A binder for this site has to cover a ridge of hydrophobic side chains while accommodating the acidic and basic groups around it. The target is an archaeal YgjP-like metallopeptidase domain-containing protein, and the binder is a 77-residue, three-helix miniprotein. Every structure and every effect on binding described here comes from computation, not measurement.

Target sequence: MEKLKKLLIELKKEVGVDKDVKLKIVPMKEKIASLSIDTGILRLNRNVIEKLGEEELKYILLHELIHLKVNDVNHGSLFMEELEKYLEFEKTREIEIEMIKKLILEKRVR

Starting binder: QEEEEEEDEAERRRRRILLIMMKAMLRKIAEEEFGAGGEMEEEEVMRRMSKQVWRKFMRQLRRAMEQLDKMEEEEEQ

Co-folded model of the target and the binder:
Amino acid sequence: MEKLKKLLIELKKEVGVDKDVKLKIVPMKEKIASLSIDTGILRLNRNVIEKLGEEELKYILLHELIHLKVNDVNHGSLFMEELEKYLEFEKTREIEIEMIKKLILEKRVR
Amino acid sequence: QEEEEEEDEAERRRRRILLIMMKAMLRKIAEEEFGAGGEMEEEEVMRRMSKQVWRKFMRQLRRAMEQLDKMEEEEEQ
């Protein structure tokens, strides 16, 4: 919790999000995270964050903060343009592939 | 005790459904973009697809996760 809160504070500064963001770690089913743009409540799936490393966690927080910054729950052109200011596409894909491997493909390994 | 096993089975079913959906999406992409017909491994397809195709794939995958969450809520009602 404290590590994630510190990371969120750092990312808020980097992205330029002034709105209050309340981080909650809760049990969820298949969703990785959810954000209420109106309230600023950011929920992270407890089971997912236990499996992920710092790089994936930073990406999840960055991803949700960009939704809040552009006030768009979708992955339209405005969201994509903003995300690319912080992560090159190839790096984003690498992180997303590792998340898929850890969360969806690894059921056979564990 | 049987209720716990039923919930565990439901969770395993959701993950299996998600895996099947993702594999079907990747197989379709491999055929359409590379003509591979299912010979490519999933990680290779993910690394080789174009930026536009990757973004579409991720949007569909996120939507599938949301649909599976919603299905469970409706079944419990």

In the starting model, binder Leu18, Leu19, Met22, Met46, Trp54 and Leu61 cover the ridge formed by target Ile97, Ile100, Ile104 and Leu105. Binder helices 1 and 3 also reach the target loop Lys29–Glu30–Lys31. Each step modifies the current lead, the best design so far, and is compared with it.

Step 1 combines p.Glu43Pro in helix 2 with p.Lys51Tyr in helix 3 and is predicted to destabilize the complex severely. Glu43 originally forms a salt bridge with target Lys101, and Lys51 with target Glu84. Neither replacement can do so, and proline may also distort the helix. The variant cannot be placed reliably on the target, so its contacts are unknown, and it is discarded.

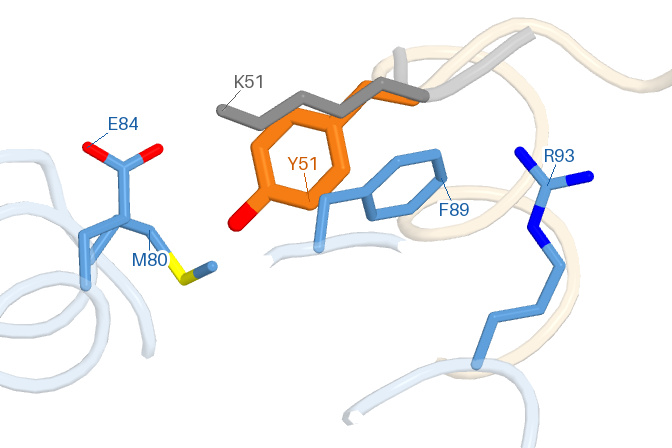
The p.Lys51Tyr substitution near target Glu84 and Phe89, with the old side chain gray, the new one orange and target residues blue. In every panel, a dashed line is a polar contact in that particular model; a bond that most other predictions lack is treated as absent in the text.

In step 2, p.Arg59Ala in helix 3 leaves predicted stability essentially unchanged. Neither side chain makes lasting contact with the target, which probably explains the indifference. The lead keeps arginine.

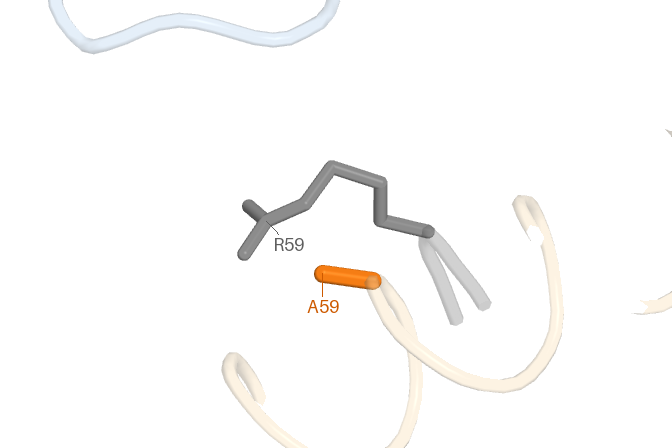
The p.Arg59Ala substitution, with no target residue near enough to draw.

Step 3 tests p.Lys51Tyr alone, and it is predicted to destabilize the complex. Tyrosine still lies against target Phe89 but cannot form the salt bridge to Glu84. Losing a positive charge near that acid is the likely cost, and new contacts from binder Arg15 do not offset it. Lysine stays.

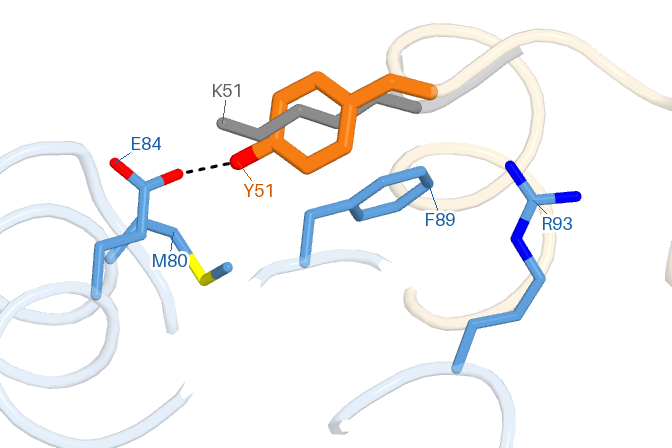
The p.Lys51Tyr substitution among target Met80, Glu84, Phe89 and Arg93.

Step 4 introduces p.Arg15His in helix 1, which is predicted to stabilize the complex. The arginine sits near another positive charge, the target's own Lys51. Histidine, shorter and mostly neutral, instead rests against target Ile104 and Arg108, hydrogen bonding to the backbone of the former and to the latter. Less repulsion and a closer fit plausibly both contribute. This variant becomes the current lead.

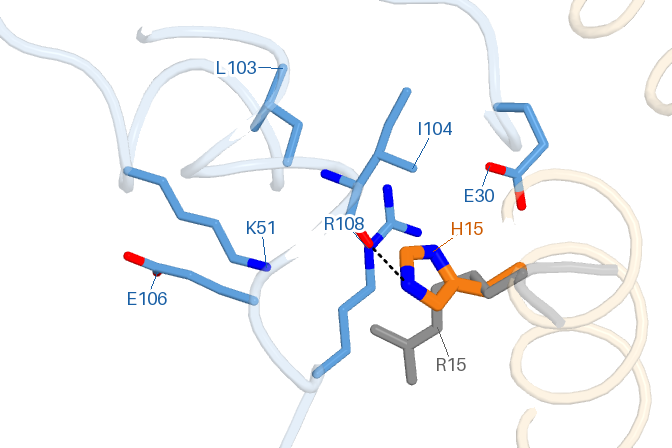
The p.Arg15His substitution with target Glu30, Lys51, Ile104 and Arg108.

Step 5 makes p.Met22Leu in helix 1 with p.Gln52Pro and p.Arg55His in helix 3, and predicted stability hardly moves. Leu22 keeps target Ile104 and Leu105 but no longer reaches Ile100. His55 gives up a salt bridge to target Glu84, retains Met80 and adds Phe89. Position 52 has no persistent partner either way. These changes may be individually minor or may cancel, and none is kept.

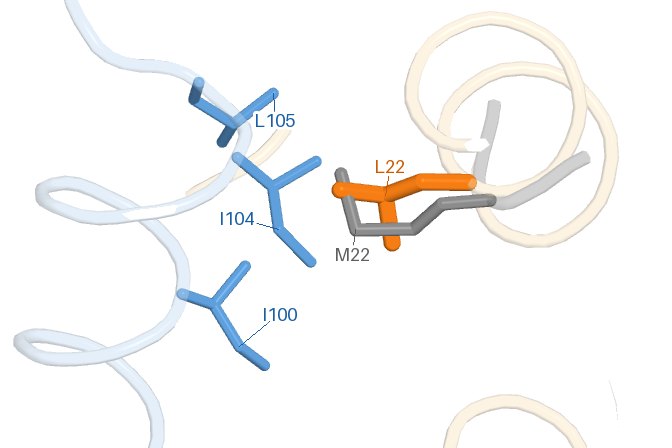
The p.Met22Leu substitution beside target Ile100, Ile104 and Leu105.

Pairing p.Met22Leu with p.Arg59Ala in step 6 has no appreciable predicted effect. Ala59 stays clear of the target. Leu22 again loses target Ile100, while binder Leu19 picks up Leu105. Either hydrophobic side chain appears adequate at 22, and the lead retains methionine.

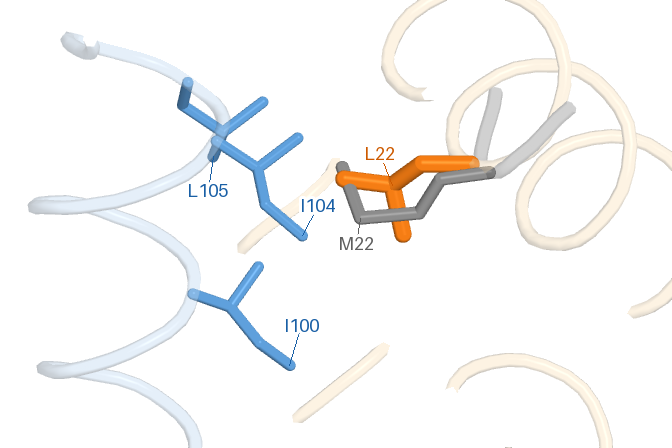
The p.Met22Leu substitution facing target Ile100, Ile104 and Leu105.

Step 7 brings together p.Asp8Glu and p.Ala10Ile in helix 1 and p.Glu72Ala in helix 3, a set predicted to stabilize the complex. Positions 8 and 10 have no regular target contact before or after, and Ala72 touches target Lys29 as the glutamate did. Elsewhere, binder Leu18 gains target Glu30 and binder Met65 gains Lys31, although His15 loses its hydrogen bond to target Arg108. The binder may sit better against the loop, but no single substitution can be credited. All three enter the lead.

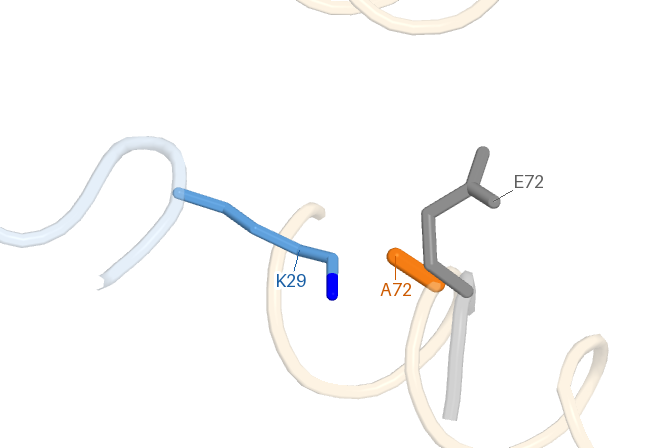
The p.Glu72Ala substitution next to target Lys29.

In step 8, p.Leu19Phe, p.Arg47Asp and p.Arg62Leu, one in each helix, are together predicted to destabilize the complex greatly. Phe19 adds target Leu105 to its Ile104 contact, and Asp47 keeps the backbone hydrogen bond to target Arg93 while removing a like charge near Lys101. Leu62, however, trades a salt bridge to target Glu96 and a hydrogen bond to Tyr59 for contact with His75. That polar loss is the most evident suspect, though it is not isolated. The set is dropped.

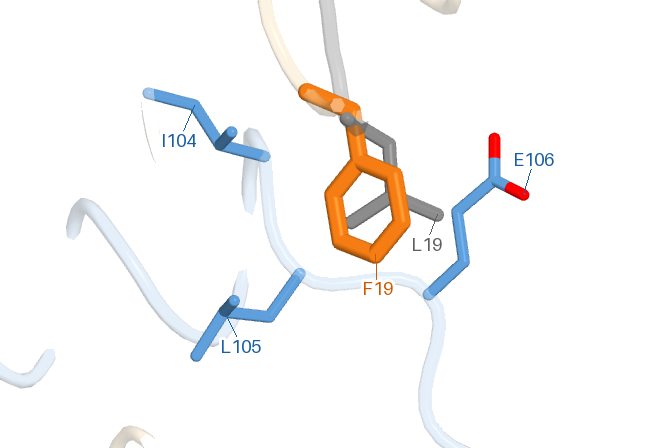
The p.Leu19Phe substitution near target Ile104, Leu105 and Glu106.

Step 9 also alters each helix, with p.Met22Asn, p.Glu43Trp and p.Met58Lys, and a large destabilization is predicted. Polar Asn22 retains only Ile104 of its hydrophobic partners on the target. Trp43 merely grazes target Ile97 and Lys101, forfeiting the salt bridge. Lys58 gains one with target Glu96, apparently too little to compensate. The lead is unchanged.

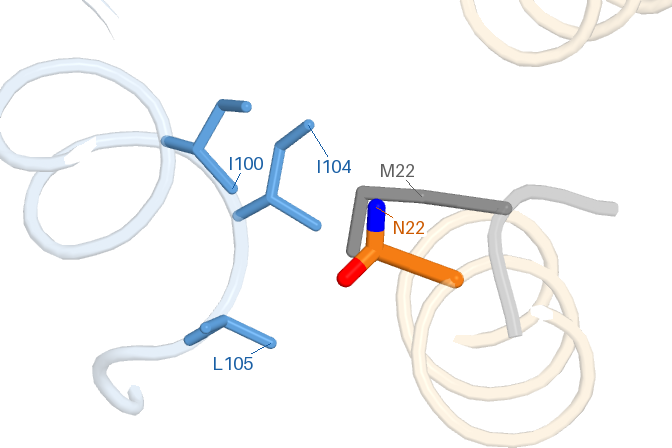
The p.Met22Asn substitution beside target Ile100, Ile104 and Leu105.

The charge reversal p.Glu66Lys in helix 3, step 10, is predicted to destabilize the complex. Glutamate lies against target Lys31, whereas lysine finds no stable partner, presumably because the positive charges repel. The loop contacts that binder Leu18 and Met65 gained in step 7 also disappear. The substitution is rejected.

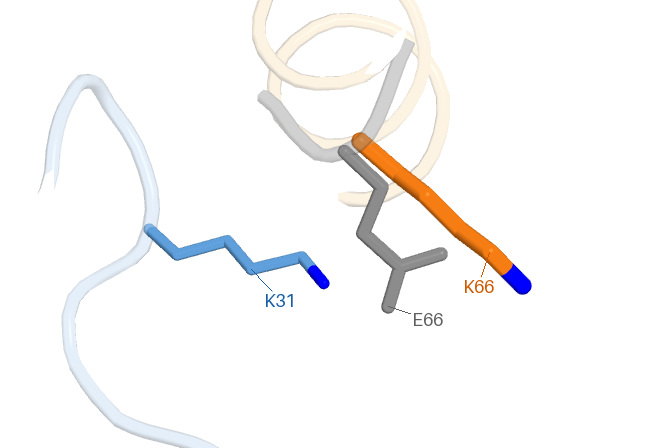
The p.Glu66Lys substitution near target Lys31.

Step 11 comprises p.Met46Trp in helix 2, p.Ser50Tyr in the following loop and p.Glu66Gln, and predicted stability falls sharply. In the lead, Met46 fits against target Ile97 and Ile100, Ser50 brushes Arg93, and Glu66 meets Lys31. Bulky rings may crowd the first two sites, and glutamine removes a charge from the third. With no dependable model of the complex, these remain conjectures. None is retained.

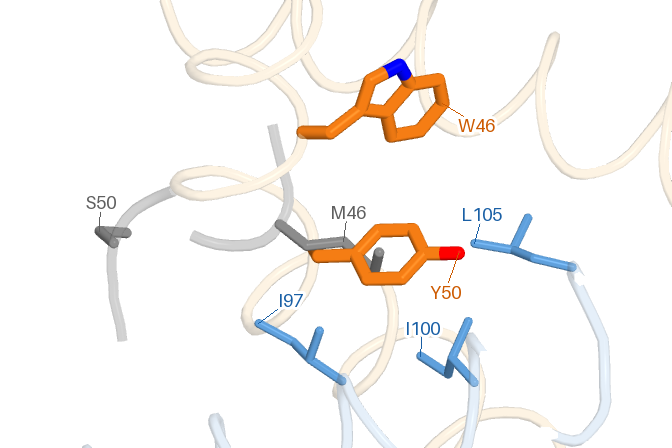
The p.Met46Trp and p.Ser50Tyr substitutions laid onto the earlier design's pose, with target Ile97, Ile100 and Leu105.

Step 12 applies p.Arg47Met, p.Lys51Tyr and p.Arg55Val, which are predicted to destabilize the complex strongly. Met47 gains target Ile97. Tyr51 and Val55 keep target Phe89 and Met80, respectively, but both lose their salt bridges to Glu84, and binder Trp54 loses Phe89. Leaving Glu84 without a cationic partner could explain a larger penalty than in step 3. The lead stands.

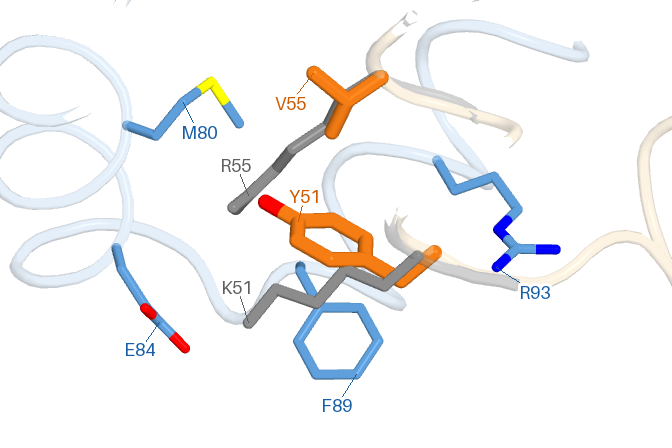
The p.Lys51Tyr and p.Arg55Val substitutions with target Met80, Glu84, Phe89 and Arg93.

For step 13, p.Asp69Arg in helix 3, the prediction is a large destabilization. Aspartate nestles against target Lys29, Glu30 and Lys31 and hydrogen bonds to the backbone of the last two, a role suited to a short carboxylate. Arginine only touches Lys31, and binder His15 loses its hydrogen bonds to Glu30. Asp69 thus appears to anchor the loop, and it stays.

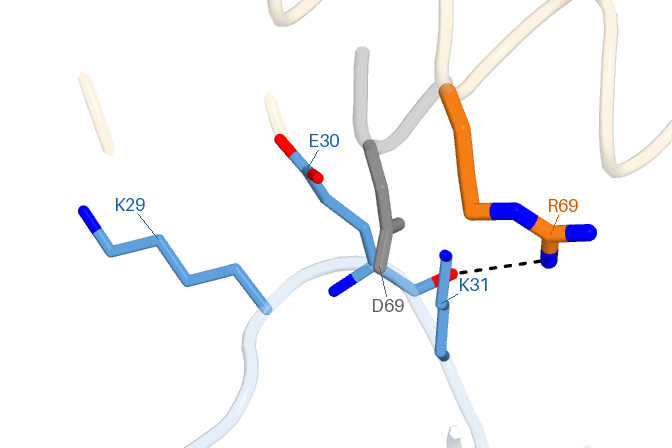
The p.Asp69Arg substitution at target Lys29, Glu30 and Lys31.

Step 14, p.Leu18Phe in helix 1, is predicted to destabilize the complex markedly. Leucine spans target Glu30 and Ile104, but phenylalanine keeps only Ile104. Binder Arg14 also loses target Lys29, and His15 its hydrogen bonds to Glu30, suggesting that the larger ring pushes helix 1 and the loop apart. Leucine is kept.

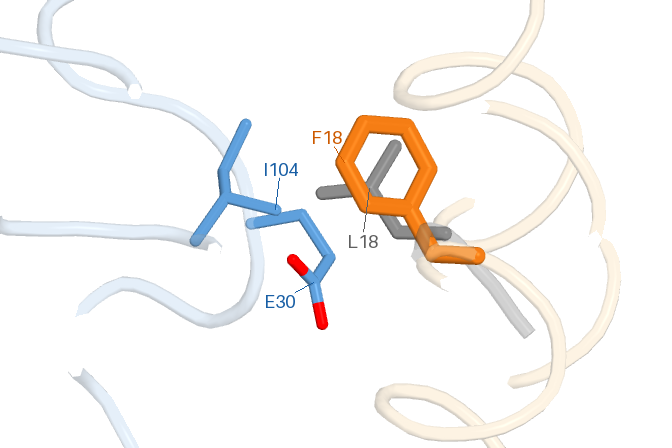
The p.Leu18Phe substitution with target Glu30 and Ile104.

Step 15 joins p.Arg14Lys, p.Glu43Ala and p.Glu76Asp, one per helix, at a heavy predicted cost in stability. Arg14 lies along target Lys29 and Glu30, whereas Lys14 just skims Glu30. Ala43 loses the salt bridge to target Lys101, and the shorter Asp76 loses one to Lys29. Binder His15 and Leu18 also lose contacts with target Glu30. Blame cannot be apportioned, and all three are discarded.

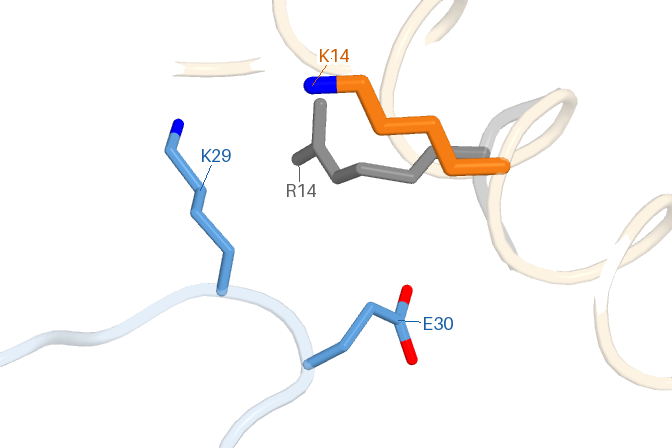
The p.Arg14Lys substitution beside target Lys29 and Glu30.

In step 16, p.Met49Glu in the loop after helix 2 accompanies p.Phe57His and p.Arg62Glu in helix 3, and the complex is predicted to be greatly destabilized. The lead uses the Met49 backbone to bond with target Arg93, Phe57 to cover Ile100, and Arg62 to engage Tyr59 and Glu96. Histidine is a more polar cover, and Glu62 would confront one acid with another. No trustworthy binding geometry emerges to check these inferences. The lead is retained.

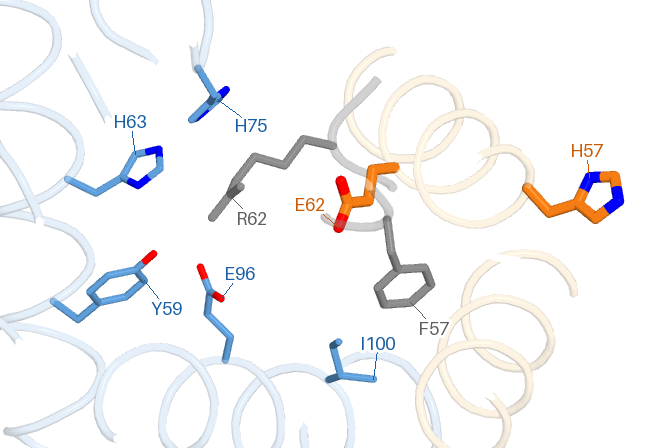
The p.Arg62Glu and p.Phe57His substitutions laid onto the earlier design's pose, with target Tyr59, Glu96 and Ile100.

Step 17 combines p.Arg48Met in helix 2 with p.Lys51Arg and p.Ala72Gly, and is predicted neither to stabilize nor to destabilize the complex appreciably. Met48 loses a marginal contact with target Arg93, and Gly72 loosens its contact with Lys29. Arg51 keeps target Phe89 but lacks the Glu84 salt bridge. Unlike tyrosine it remains positive, so charge may matter more here than that particular bond. Nothing is carried forward.

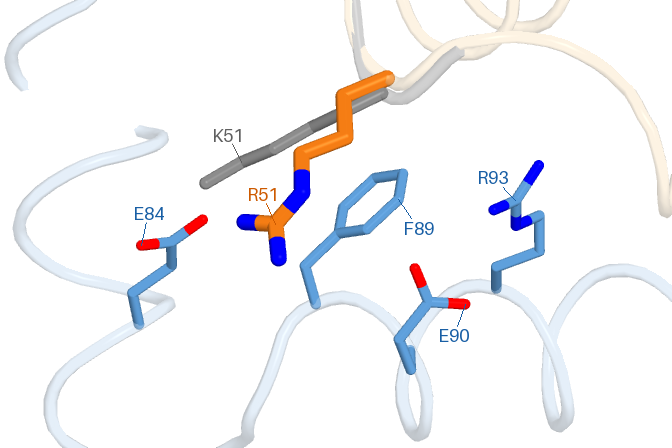
The p.Lys51Arg substitution among target Glu84, Phe89, Glu90 and Arg93.

Step 18, p.Ser50Asn in the loop between helices 2 and 3, is predicted to destabilize the complex. A faint contact with target Arg93 becomes an equally faint one with Phe89, which explains little. Binder Met46, however, loses its backbone hydrogen bond to Arg93, so the larger residue may disturb the turn. Serine remains.

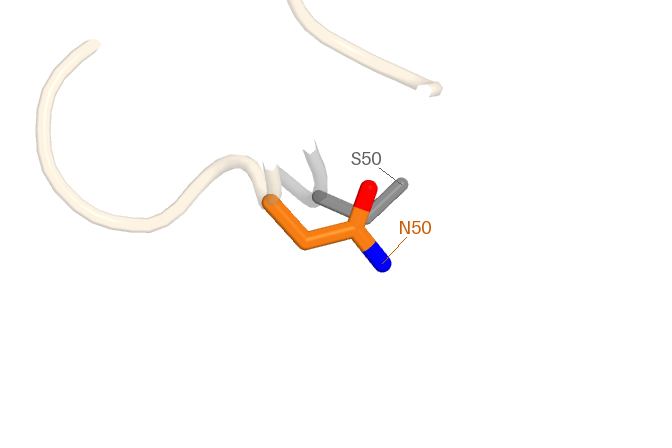
The p.Ser50Asn substitution, with no target residue close enough to show.

In step 19, p.Ala24Gly in helix 1 and p.Glu66Asp in helix 3 are together predicted to stabilize the complex. Position 24 has no consistent target contact in either form. Asp66 keeps the contact with target Lys31 and adds a salt bridge, suggesting that the shorter acid is better positioned. This agrees with step 10, although the two substitutions are not tested separately. Both are adopted.

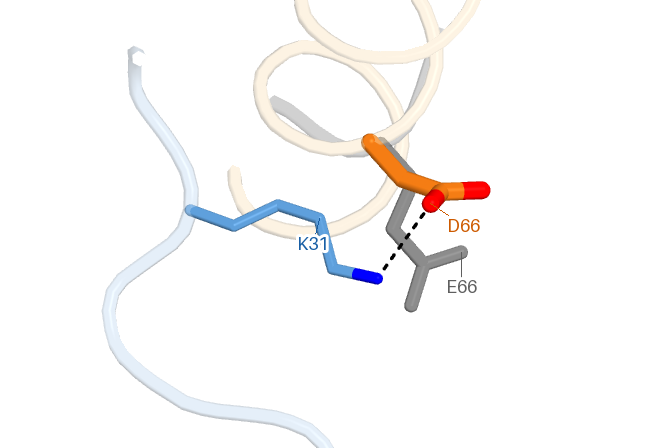
The p.Glu66Asp substitution beside target Lys31.

This variant is the best overall, carrying p.Asp8Glu, p.Ala10Ile, p.Arg15His, p.Ala24Gly, p.Glu66Asp and p.Glu72Ala. Its interface is modelled with confidence, and its complex is predicted to be far more stable than the starting one.

Final binder: QEEEEEEEEIERRRHRILLIMMKGMLRKIAEEEFGAGGEMEEEEVMRRMSKQVWRKFMRQLRRAMDQLDKMAEEEEQ

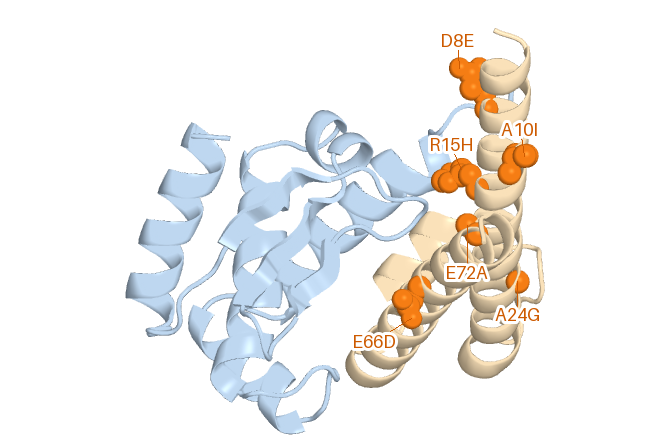
The whole final complex, with the target pale blue, the binder pale orange and side chains that differ from the start as orange spheres.

The predictions favor a close-fitting hydrophobic cover for target Ile97, Ile100, Ile104 and Leu105, supplied by binder Leu18, Leu19, Met22, Met46, Trp54, Phe57 and Leu61. Leucine also serves at 22, but phenylalanine is too costly at 18. At the target's Lys29–Lys31 loop, they favor Asp69 for backbone hydrogen bonds and an acid at binder position 66 for Lys31. Histidine is preferred to arginine at 15, where it links target Glu30 to the backbone of Leu103 and Ile104.

Around the rim, the models favor complementary charge, notably a cation at binder position 51 near target Glu84. Binder Arg62 facing Glu96, Glu43 facing Lys101 and Glu76 facing Lys29 fit the same pattern, though their support comes only from combined substitutions. Serine is preferred at 50, beside the backbone that engages target Arg93. The changes to avoid are positive charge at 66 or 69, added bulk at 18 or 50, and leaving target Glu84 without a basic neighbor.